User: The target is nucleoid-associated protein EBQ80_01025 from Pseudomonadota.

Target sequence: MNNMFNMMKKAQEMQKNLQLAQTEIAQATFTGTAASGLVTITINGEHAIQTVDIKPQSVDITDLSLLADLVKIAYNDALQKAQTMAKQKMQAITGGLNIPGL

Starting minibinder: MSAEEEVREVLEEILRQSGGKSYKEKIREFLEKVYEKAAEAERRGDDESAFALRSLARAVEEVLS

Predicted complex (target, then binder):
Amino acid sequence: MNNMFNMMKKAQEMQKNLQLAQTEIAQATFTGTAASGLVTITINGEHAIQTVDIKPQSVDITDLSLLADLVKIAYNDALQKAQTMAKQKMQAITGGLNIPGL
Amino acid sequence: MSAEEEVREVLEEILRQSGGKSYKEKIREFLEKVYEKAAEAERRGDDESAFALRSLARAVEEVLS
Repeated sequence: MNNMFNMMKKAQEMQKNLQLAQTEIAQATFTGTAASGLVTITINGEHAIQTVDIKPQSVDITDLSLLADLVKIAYNDALQKAQTMAKQKMQAITGGLNIPGL
Repeated sequence: MSAEEEVREVLEEILRQSGGKSYKEKIREFLEKVYEKAAEAERRGDDESAFALRSLARAVEEVLS
């Protein structure tokens, strides 16, 4: 059995899987919420904010520090989901290949 | 600190974190490690491992291009 040929196949399989995951993540949005949906933020796979939705009945304009906290919570919730997906994809693609030196 | 300043600080923190470790950055980190391992293999004279690791690096680079 040709070990060099087998390694080339594994490298091309990894390349294909990395590209597929990159395409999937580029098309994904990740939604974070705070206070049962009073603030909702979506981000893309590059962590850029796509939308911010703030329910107006939840805003106390005399206390904007609460709104600031809810925005931070919603963004960090979205960010955690995006990073979890990226971590899981990388682990599945790179951790399943037995490549010397890695 | 006023509430307006707190909101601005939160928004600025979000902008800083938006450049955090994305999937593309994780691919770049992996590529850097592959290059490091290839260089280590070259230094120890393990040409078979060095060739395999450089071939993997080229495949990963195509994903980023």

Reply: Every structure and every verdict on binding here comes from prediction, with nothing measured.

User: The first step makes Ser22Thr, Lys24Arg and Ala52Glu in the binder. What happens?

Reply: Loop residue Ser22 grazes the target's Gly45 and His47, Lys24 in helix 2 grazes its Glu46, and Ala52 in helix 3 rests on its Met7. The set is predicted to be advantageous and becomes the reference, the best design so far. Thr22 packs against the target's Glu46 and His47, Arg24 against Gln22, and Glu52 still against Met7. Threonine's extra methyl and arginine's reach may tighten this edge.

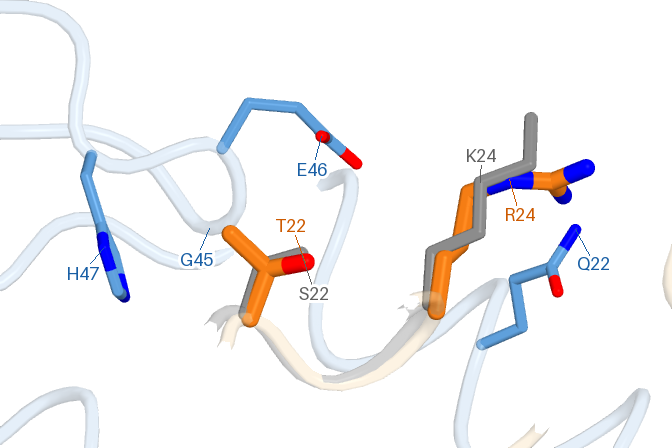
Ser22Thr and Lys24Arg near the target's Gln22, Glu46 and His47, with old side chains gray, new ones orange and target residues blue. Each close-up shows one of several predicted models, with close polar atoms joined by dashes; the text counts only contacts that most of the models share.

User: What about Arg24Tyr with Leu56Ile?

Reply: Arg24 lies on the target's Gln22, while Leu56 in helix 3 covers its Met7, Ala11, Met14 and Leu97. The pair is predicted to be tolerated, with no real change, so the reference stays. Tyr24 hardly reaches Gln22, and Ile56 keeps only the methionines. The binder shifts and its Glu4 forms a salt bridge with the target's Lys10, so gains may offset losses.

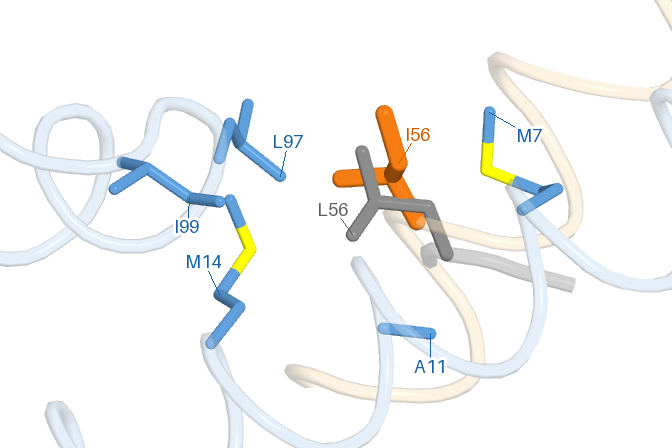
Leu56Ile beside the target's Met7, Ala11, Met14 and Leu97.

User: And Thr22His, Phe30Val and Leu53Trp?

Reply: Thr22 sits against the target's Glu46 and His47, Phe30 in helix 2 spans its Met14, Met90, Thr94 and Leu102, and Leu53 in helix 3 meets its Ile99. This step is predicted to be severely damaging. No reliable complex emerges. Valine may leave a hydrophobic gap, while tryptophan may crowd its neighbors.

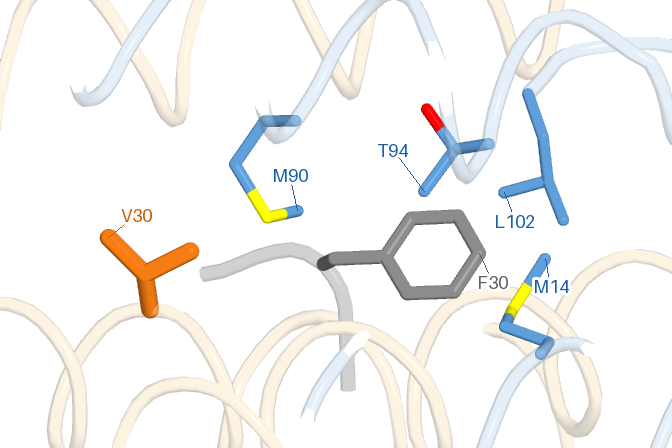
Phe30Val overlaid on the reference pose, with the target's Met14, Met90, Thr94 and Leu102.

User: How do Lys33Phe and Glu52Asn fare?

Reply: Lys33 in helix 2 leans on the target's Leu102, and Glu52 on its Met7. Together the replacements are predicted to be highly damaging. The binder's placement becomes uncertain, leaving no contacts to interpret. Asparagine is a poorer helix former than glutamate, which could contribute.

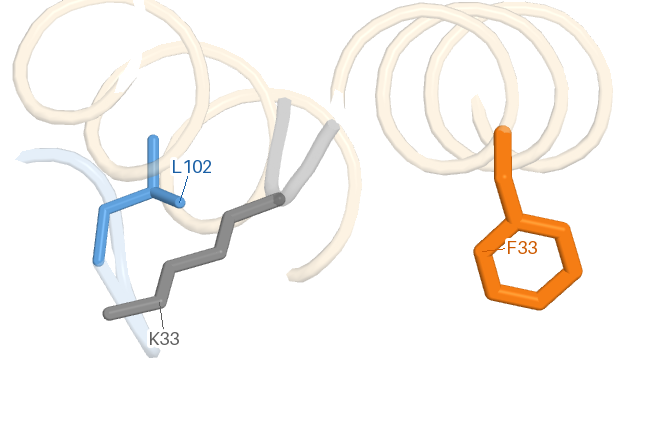
Lys33Phe overlaid on the reference pose, beside the target's Leu102.

User: Suppose we take Gly19Tyr and Ile27Met.

Reply: Gly19, in the loop after helix 1, skims the target's Gln83, and Ile27 in helix 2 packs against its Leu18. The prediction is strongly damaging, with no dependable docking. The loop may accommodate a large ring poorly, or flexible methionine may fit Leu18 less snugly.

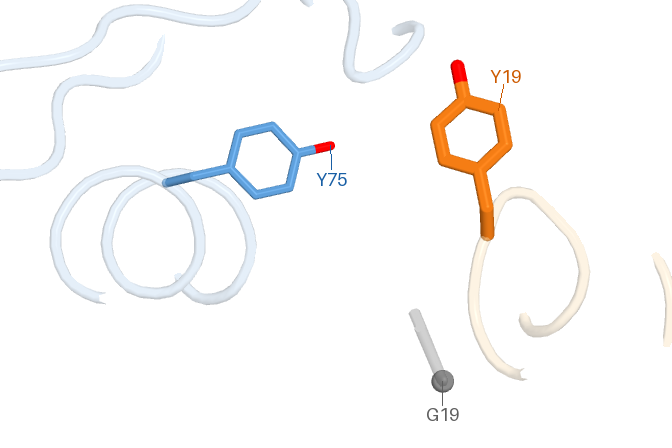
Gly19Tyr overlaid on the reference pose, near the target's Tyr75.

User: What do Lys21Thr, Arg24Gln and Leu56Asp do?

Reply: Loop residue Lys21 brushes the target's His47, Arg24 meets its Gln22, and Leu56 covers its Met7, Ala11, Met14 and Leu97. The trio is predicted to be very damaging. The model cannot settle on a complex. Asp56 is the likeliest cause, since burying a charge among nonpolar side chains is costly.

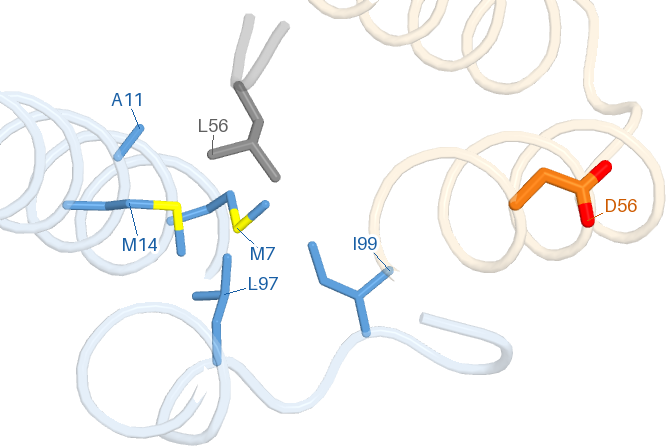
Leu56Asp overlaid on the reference pose, among the target's Met7, Ala11, Met14 and Leu97.

User: How about Ile14Asp, Phe30Ile, Leu53Phe and Glu62Gly?

Reply: Ile14 in helix 1 touches the target's Lys72, Phe30 its patch around Met14 and Met90, and Leu53 its Ile99. Glu62 in helix 3 only skims its Gln15. A severely damaging result is predicted, without a trustworthy pose. Aspartate and glycine may weaken the binder's helices, and Phe30's ring is again gone.

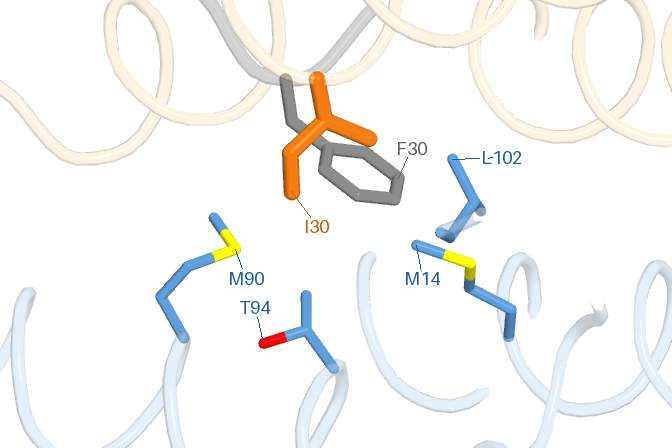
Phe30Ile with the target's Met14, Met90, Thr94 and Leu102.

User: And Gly19Asn with Val63Ile?

Reply: Gly19 grazes the target's Gln83, and Val63, near the end of helix 3, rests on its Gln15 and Leu18. These are predicted to be highly damaging. No convincing arrangement appears, and the old contacts do not explain why such modest changes cost so much.

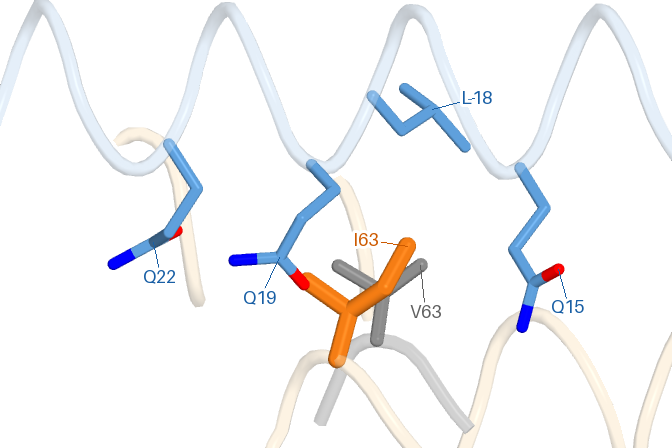
Val63Ile beside the target's Gln15, Leu18, Gln19 and Gln22.

User: What comes of Leu15Ile, Lys26Met, Phe51Glu and Leu56Val?

Reply: Leu15 in helix 1 has no lasting target contact. Lys26 in helix 2 lies along the target's Ala86, Lys87 and Met90, Phe51 in helix 3 on its Met4, and Leu56 on its Met7, Ala11, Met14 and Leu97. The combination is predicted to be greatly advantageous and becomes the reference.

The binder shifts, with Ile15 and Met26 both packing on the target's Met90, and Ile15 also on Gln91. Val56 keeps just Met7, and Glu51 scarcely reaches Met4. The binder's Glu4 gains a salt bridge to the target's Lys10, and Glu52 a hydrogen bond to Met4's backbone, while Phe30 lets go of Met90, Thr94 and Leu102. Nonpolar cover for Met90 plausibly helps, though no replacement can be credited alone.

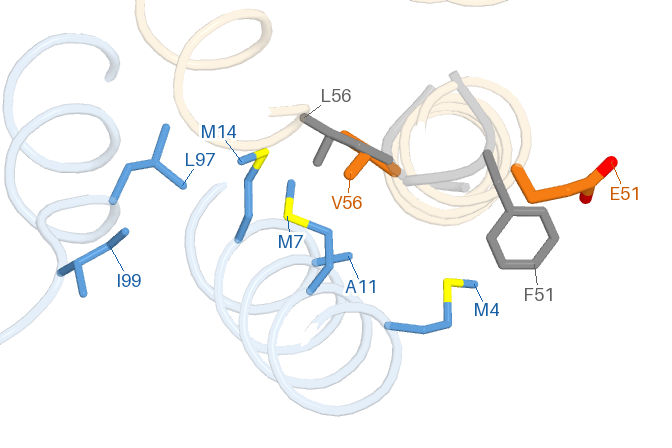
Leu56Val and Phe51Glu near the target's Met4, Met7, Ala11 and Met14.

User: What if we make Lys21Phe, Tyr23Ser and Arg24Ala?

Reply: Lys21 brushes the target's His47 and Gln83, and Arg24 its Gln22 and Glu46. Tyr23 in helix 2 nestles among the target's Ala21, Gln22, Ile25, Ala86 and Met90, and hydrogen bonds to its Leu18 backbone. The step is predicted to be severely damaging. No credible pose remains, probably because little serine leaves that pocket empty.

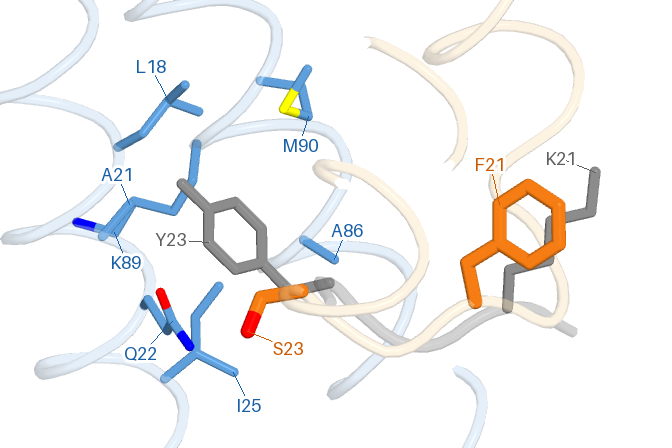
Tyr23Ser and Lys21Phe, with the target's Leu18, Ala21, Ile25, Ala86 and Met90.

User: And Gly19Met, Arg24Lys, Glu52Gln and Val60Tyr?

Reply: Gly19 and Arg24 touch the target only lightly. Glu52 packs on the target's Asn3, Met4 and Met7 and bonds to Met4's backbone, while Val60 in helix 3 meets its Leu18. Collectively they are predicted to be very damaging. Met19 and Lys24 stay peripheral, and Gln52 keeps only Met7. Tyr60 reaches the target's Met14, Leu18 and Ile93, but the binder's Phe30 loses Met14 and Val63 loses Gln15. The bulky ring may displace its neighbors.

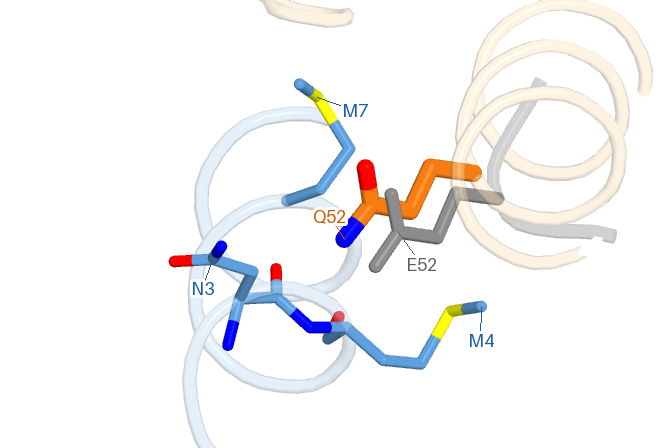
Glu52Gln beside the target's Asn3, Met4 and Met7.

User: How do Leu11Val, Glu52His and Ala59Pro turn out?

Reply: Leu11 in helix 1 packs on the target's Thr94, and Glu52 holds its Asn3, Met4 and Met7. Ala59 in helix 3 touches its Ala11 and bonds through the backbone to Gln15. The predicted effect is strongly damaging. Val11 loses Thr94, and His52 retains only Met4. Pro59 keeps alanine's contacts and adds packing on Gln15, but proline probably strains the helix.

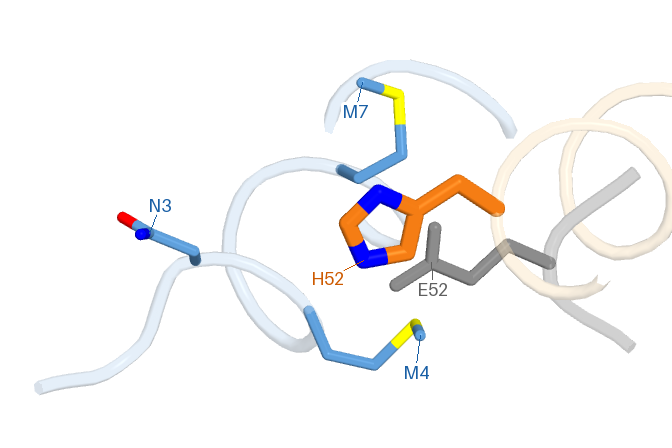
Glu52His with the target's Asn3, Met4 and Met7.

User: What about Arg8Tyr and Tyr23Glu?

Reply: Arg8 in helix 1 skims the target's Thr94 and Asn98, and Tyr23 fills the pocket between its Leu18 and Met90. This pair is predicted to be highly damaging. Tyr8 gains packing on the target's Thr94 and Ile99, but Glu23 loses Ala86, Met90 and the bond to Leu18. A carboxylate seems ill suited to this largely nonpolar pocket.

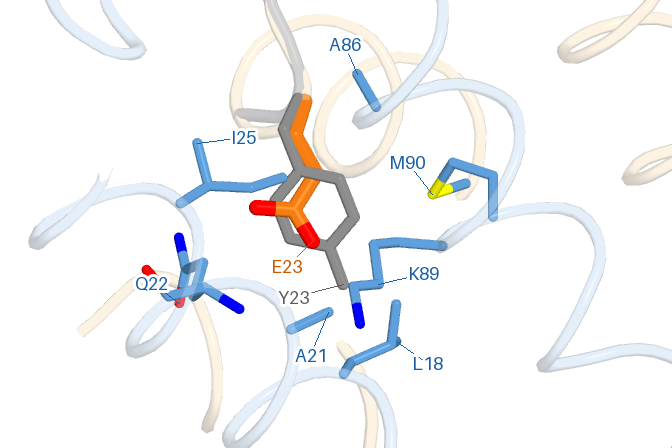
Tyr23Glu among the target's Leu18, Ala21, Gln22, Ile25, Ala86 and Met90.

User: Then Tyr23His, Glu52Asp and Val60Glu?

Reply: Tyr23 occupies that same pocket, Glu52 grips the start of the target's first helix, and Val60 rests on its Leu18. The replacements are predicted to be severely damaging, and the docking becomes unreliable. Histidine is smaller and more polar than tyrosine, aspartate shortens the reach, and Glu60 puts charge against leucine. Any of these could matter.

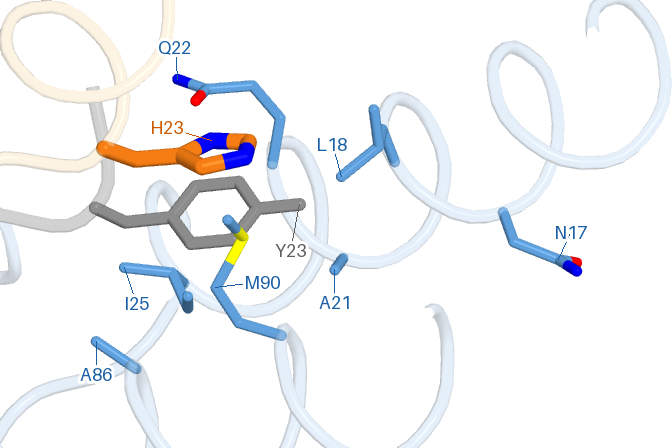
Tyr23His overlaid on the reference pose, with the target's Leu18, Ala21, Ile25 and Met90.

User: What happens with Lys21Arg, Met26His and Glu51Ser?

Reply: Lys21 grazes the target's His47 and Gln83, Met26 packs on its Met90, and Glu51 grazes its Met4. A very damaging outcome is predicted. Arg21 and Ser51 remain marginal, and His26 touches the target's Ala86 and Met90. However, the binder moves, losing Glu4's salt bridge and Ile15's contact with Met90. A polar ring may suit that methionine poorly.

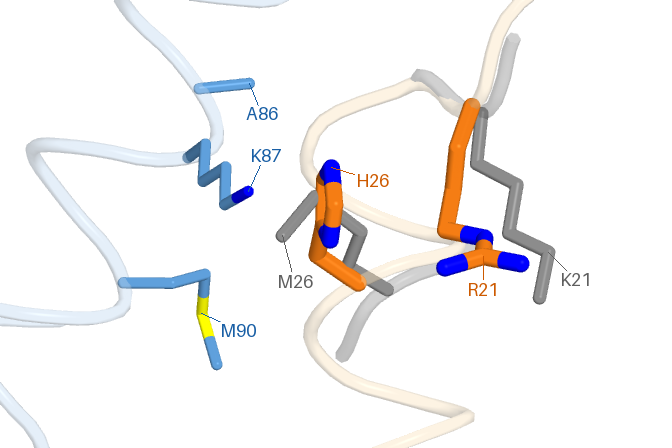
Met26His and Lys21Arg near the target's Ala86, Lys87 and Met90.

User: And Tyr23Phe with Ala59Ile?

Reply: Tyr23 fills its pocket and bonds to the target's Leu18 backbone, while Ala59 contacts the target's Ala11 and Gln15. The pair is predicted to be advantageous, giving a new reference. Phe23 gives up the hydrogen bond but keeps the packing and extends it to the target's Leu18 and Lys89. Ile59 spreads across its Met8, Ala11, Gln12 and Gln15. Tyrosine's hydroxyl appears dispensable, and broader nonpolar contact probably explains the gain.

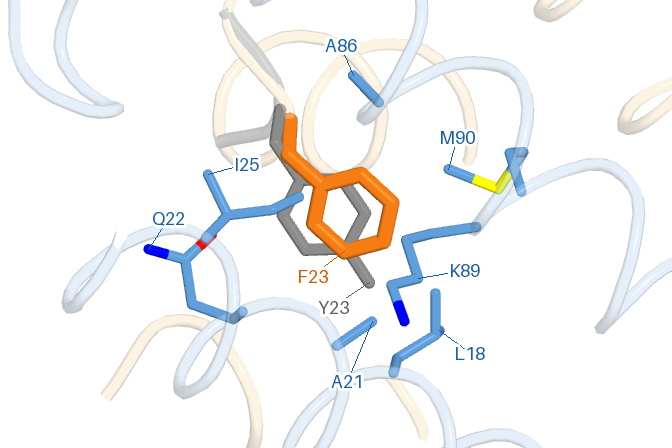
Tyr23Phe among the target's Leu18, Ala21, Ile25, Ala86, Lys89 and Met90.

User: What do Gly19Glu, Ser55Leu and Glu61Arg bring?

Reply: Gly19 brushes the target's Gln83. In helix 3, Ser55 just reaches the target's Met4 and Met8, and Glu61 has no steady contact. This set is predicted to be advantageous and becomes the reference. Leu55 packs on both methionines, a plausible source of the gain, while Glu19 and Arg61 add little directly. The binder's Arg24 also forms a salt bridge with the target's Glu46, and Gly20 a backbone hydrogen bond to its Gln83.

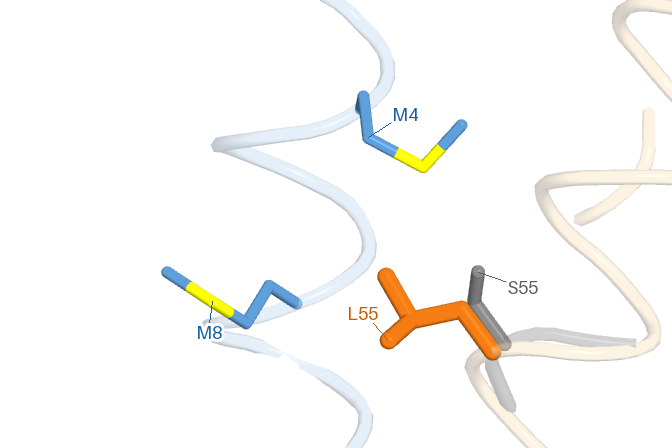
Ser55Leu against the target's Met4 and Met8.

User: Which design is best overall?

Reply: That last reference, which carries forward the first, ninth, sixteenth and seventeenth steps. It is predicted to be greatly advantageous over the start, with a confidently modelled interface.

Its sequence: MSAEEEVREVLEEIIRQSEGKTFREMIREFLEKVYEKAAEAERRGDDESAEELRLVARIVREVLS

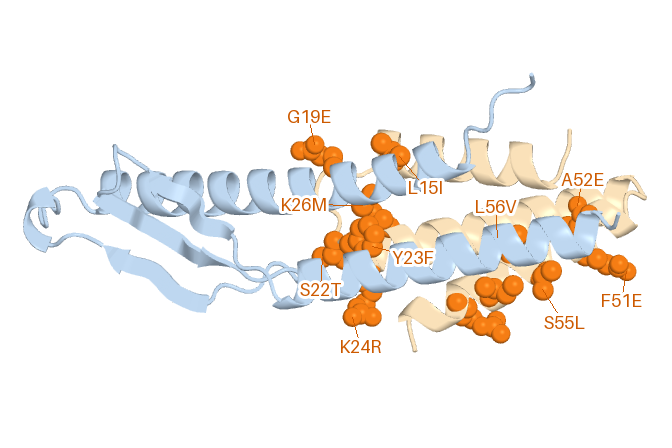
The whole final complex, with the target pale blue, the binder pale orange and side chains that differ from the start as orange spheres.

User: So what does this target want from a binder?

Reply: The predictions favor nonpolar cover for its methionine-rich helices, though replacements always came in groups, so individual preferences are inferred. Binder position 23 suits a large hydrophobic ring, here phenylalanine, in the pocket formed by the target's Leu18, Ala21, Ile25, Ala86 and Met90. The binder's Ile15 and Met26 cover Met90, with Ile27 on Leu18 and Phe30 on Met14. Along helix 3, the aliphatic Leu55, Val56, Ile59, Val60 and Val63 follow the target's first helix from Met4 to Gln19.

Polar contacts belong at the rim, where the binder's Glu4 pairs with the target's Lys10, Arg24 pairs with Glu46, and the loop after helix 1 hydrogen bonds to Gln83. Glu52 looks worth keeping, since every step replacing it fared badly.

The predictions argue against small or polar residues at binder position 23, losing the ring at 30, charge at 56 or 60, a bulky ring at 60, and proline within helix 3.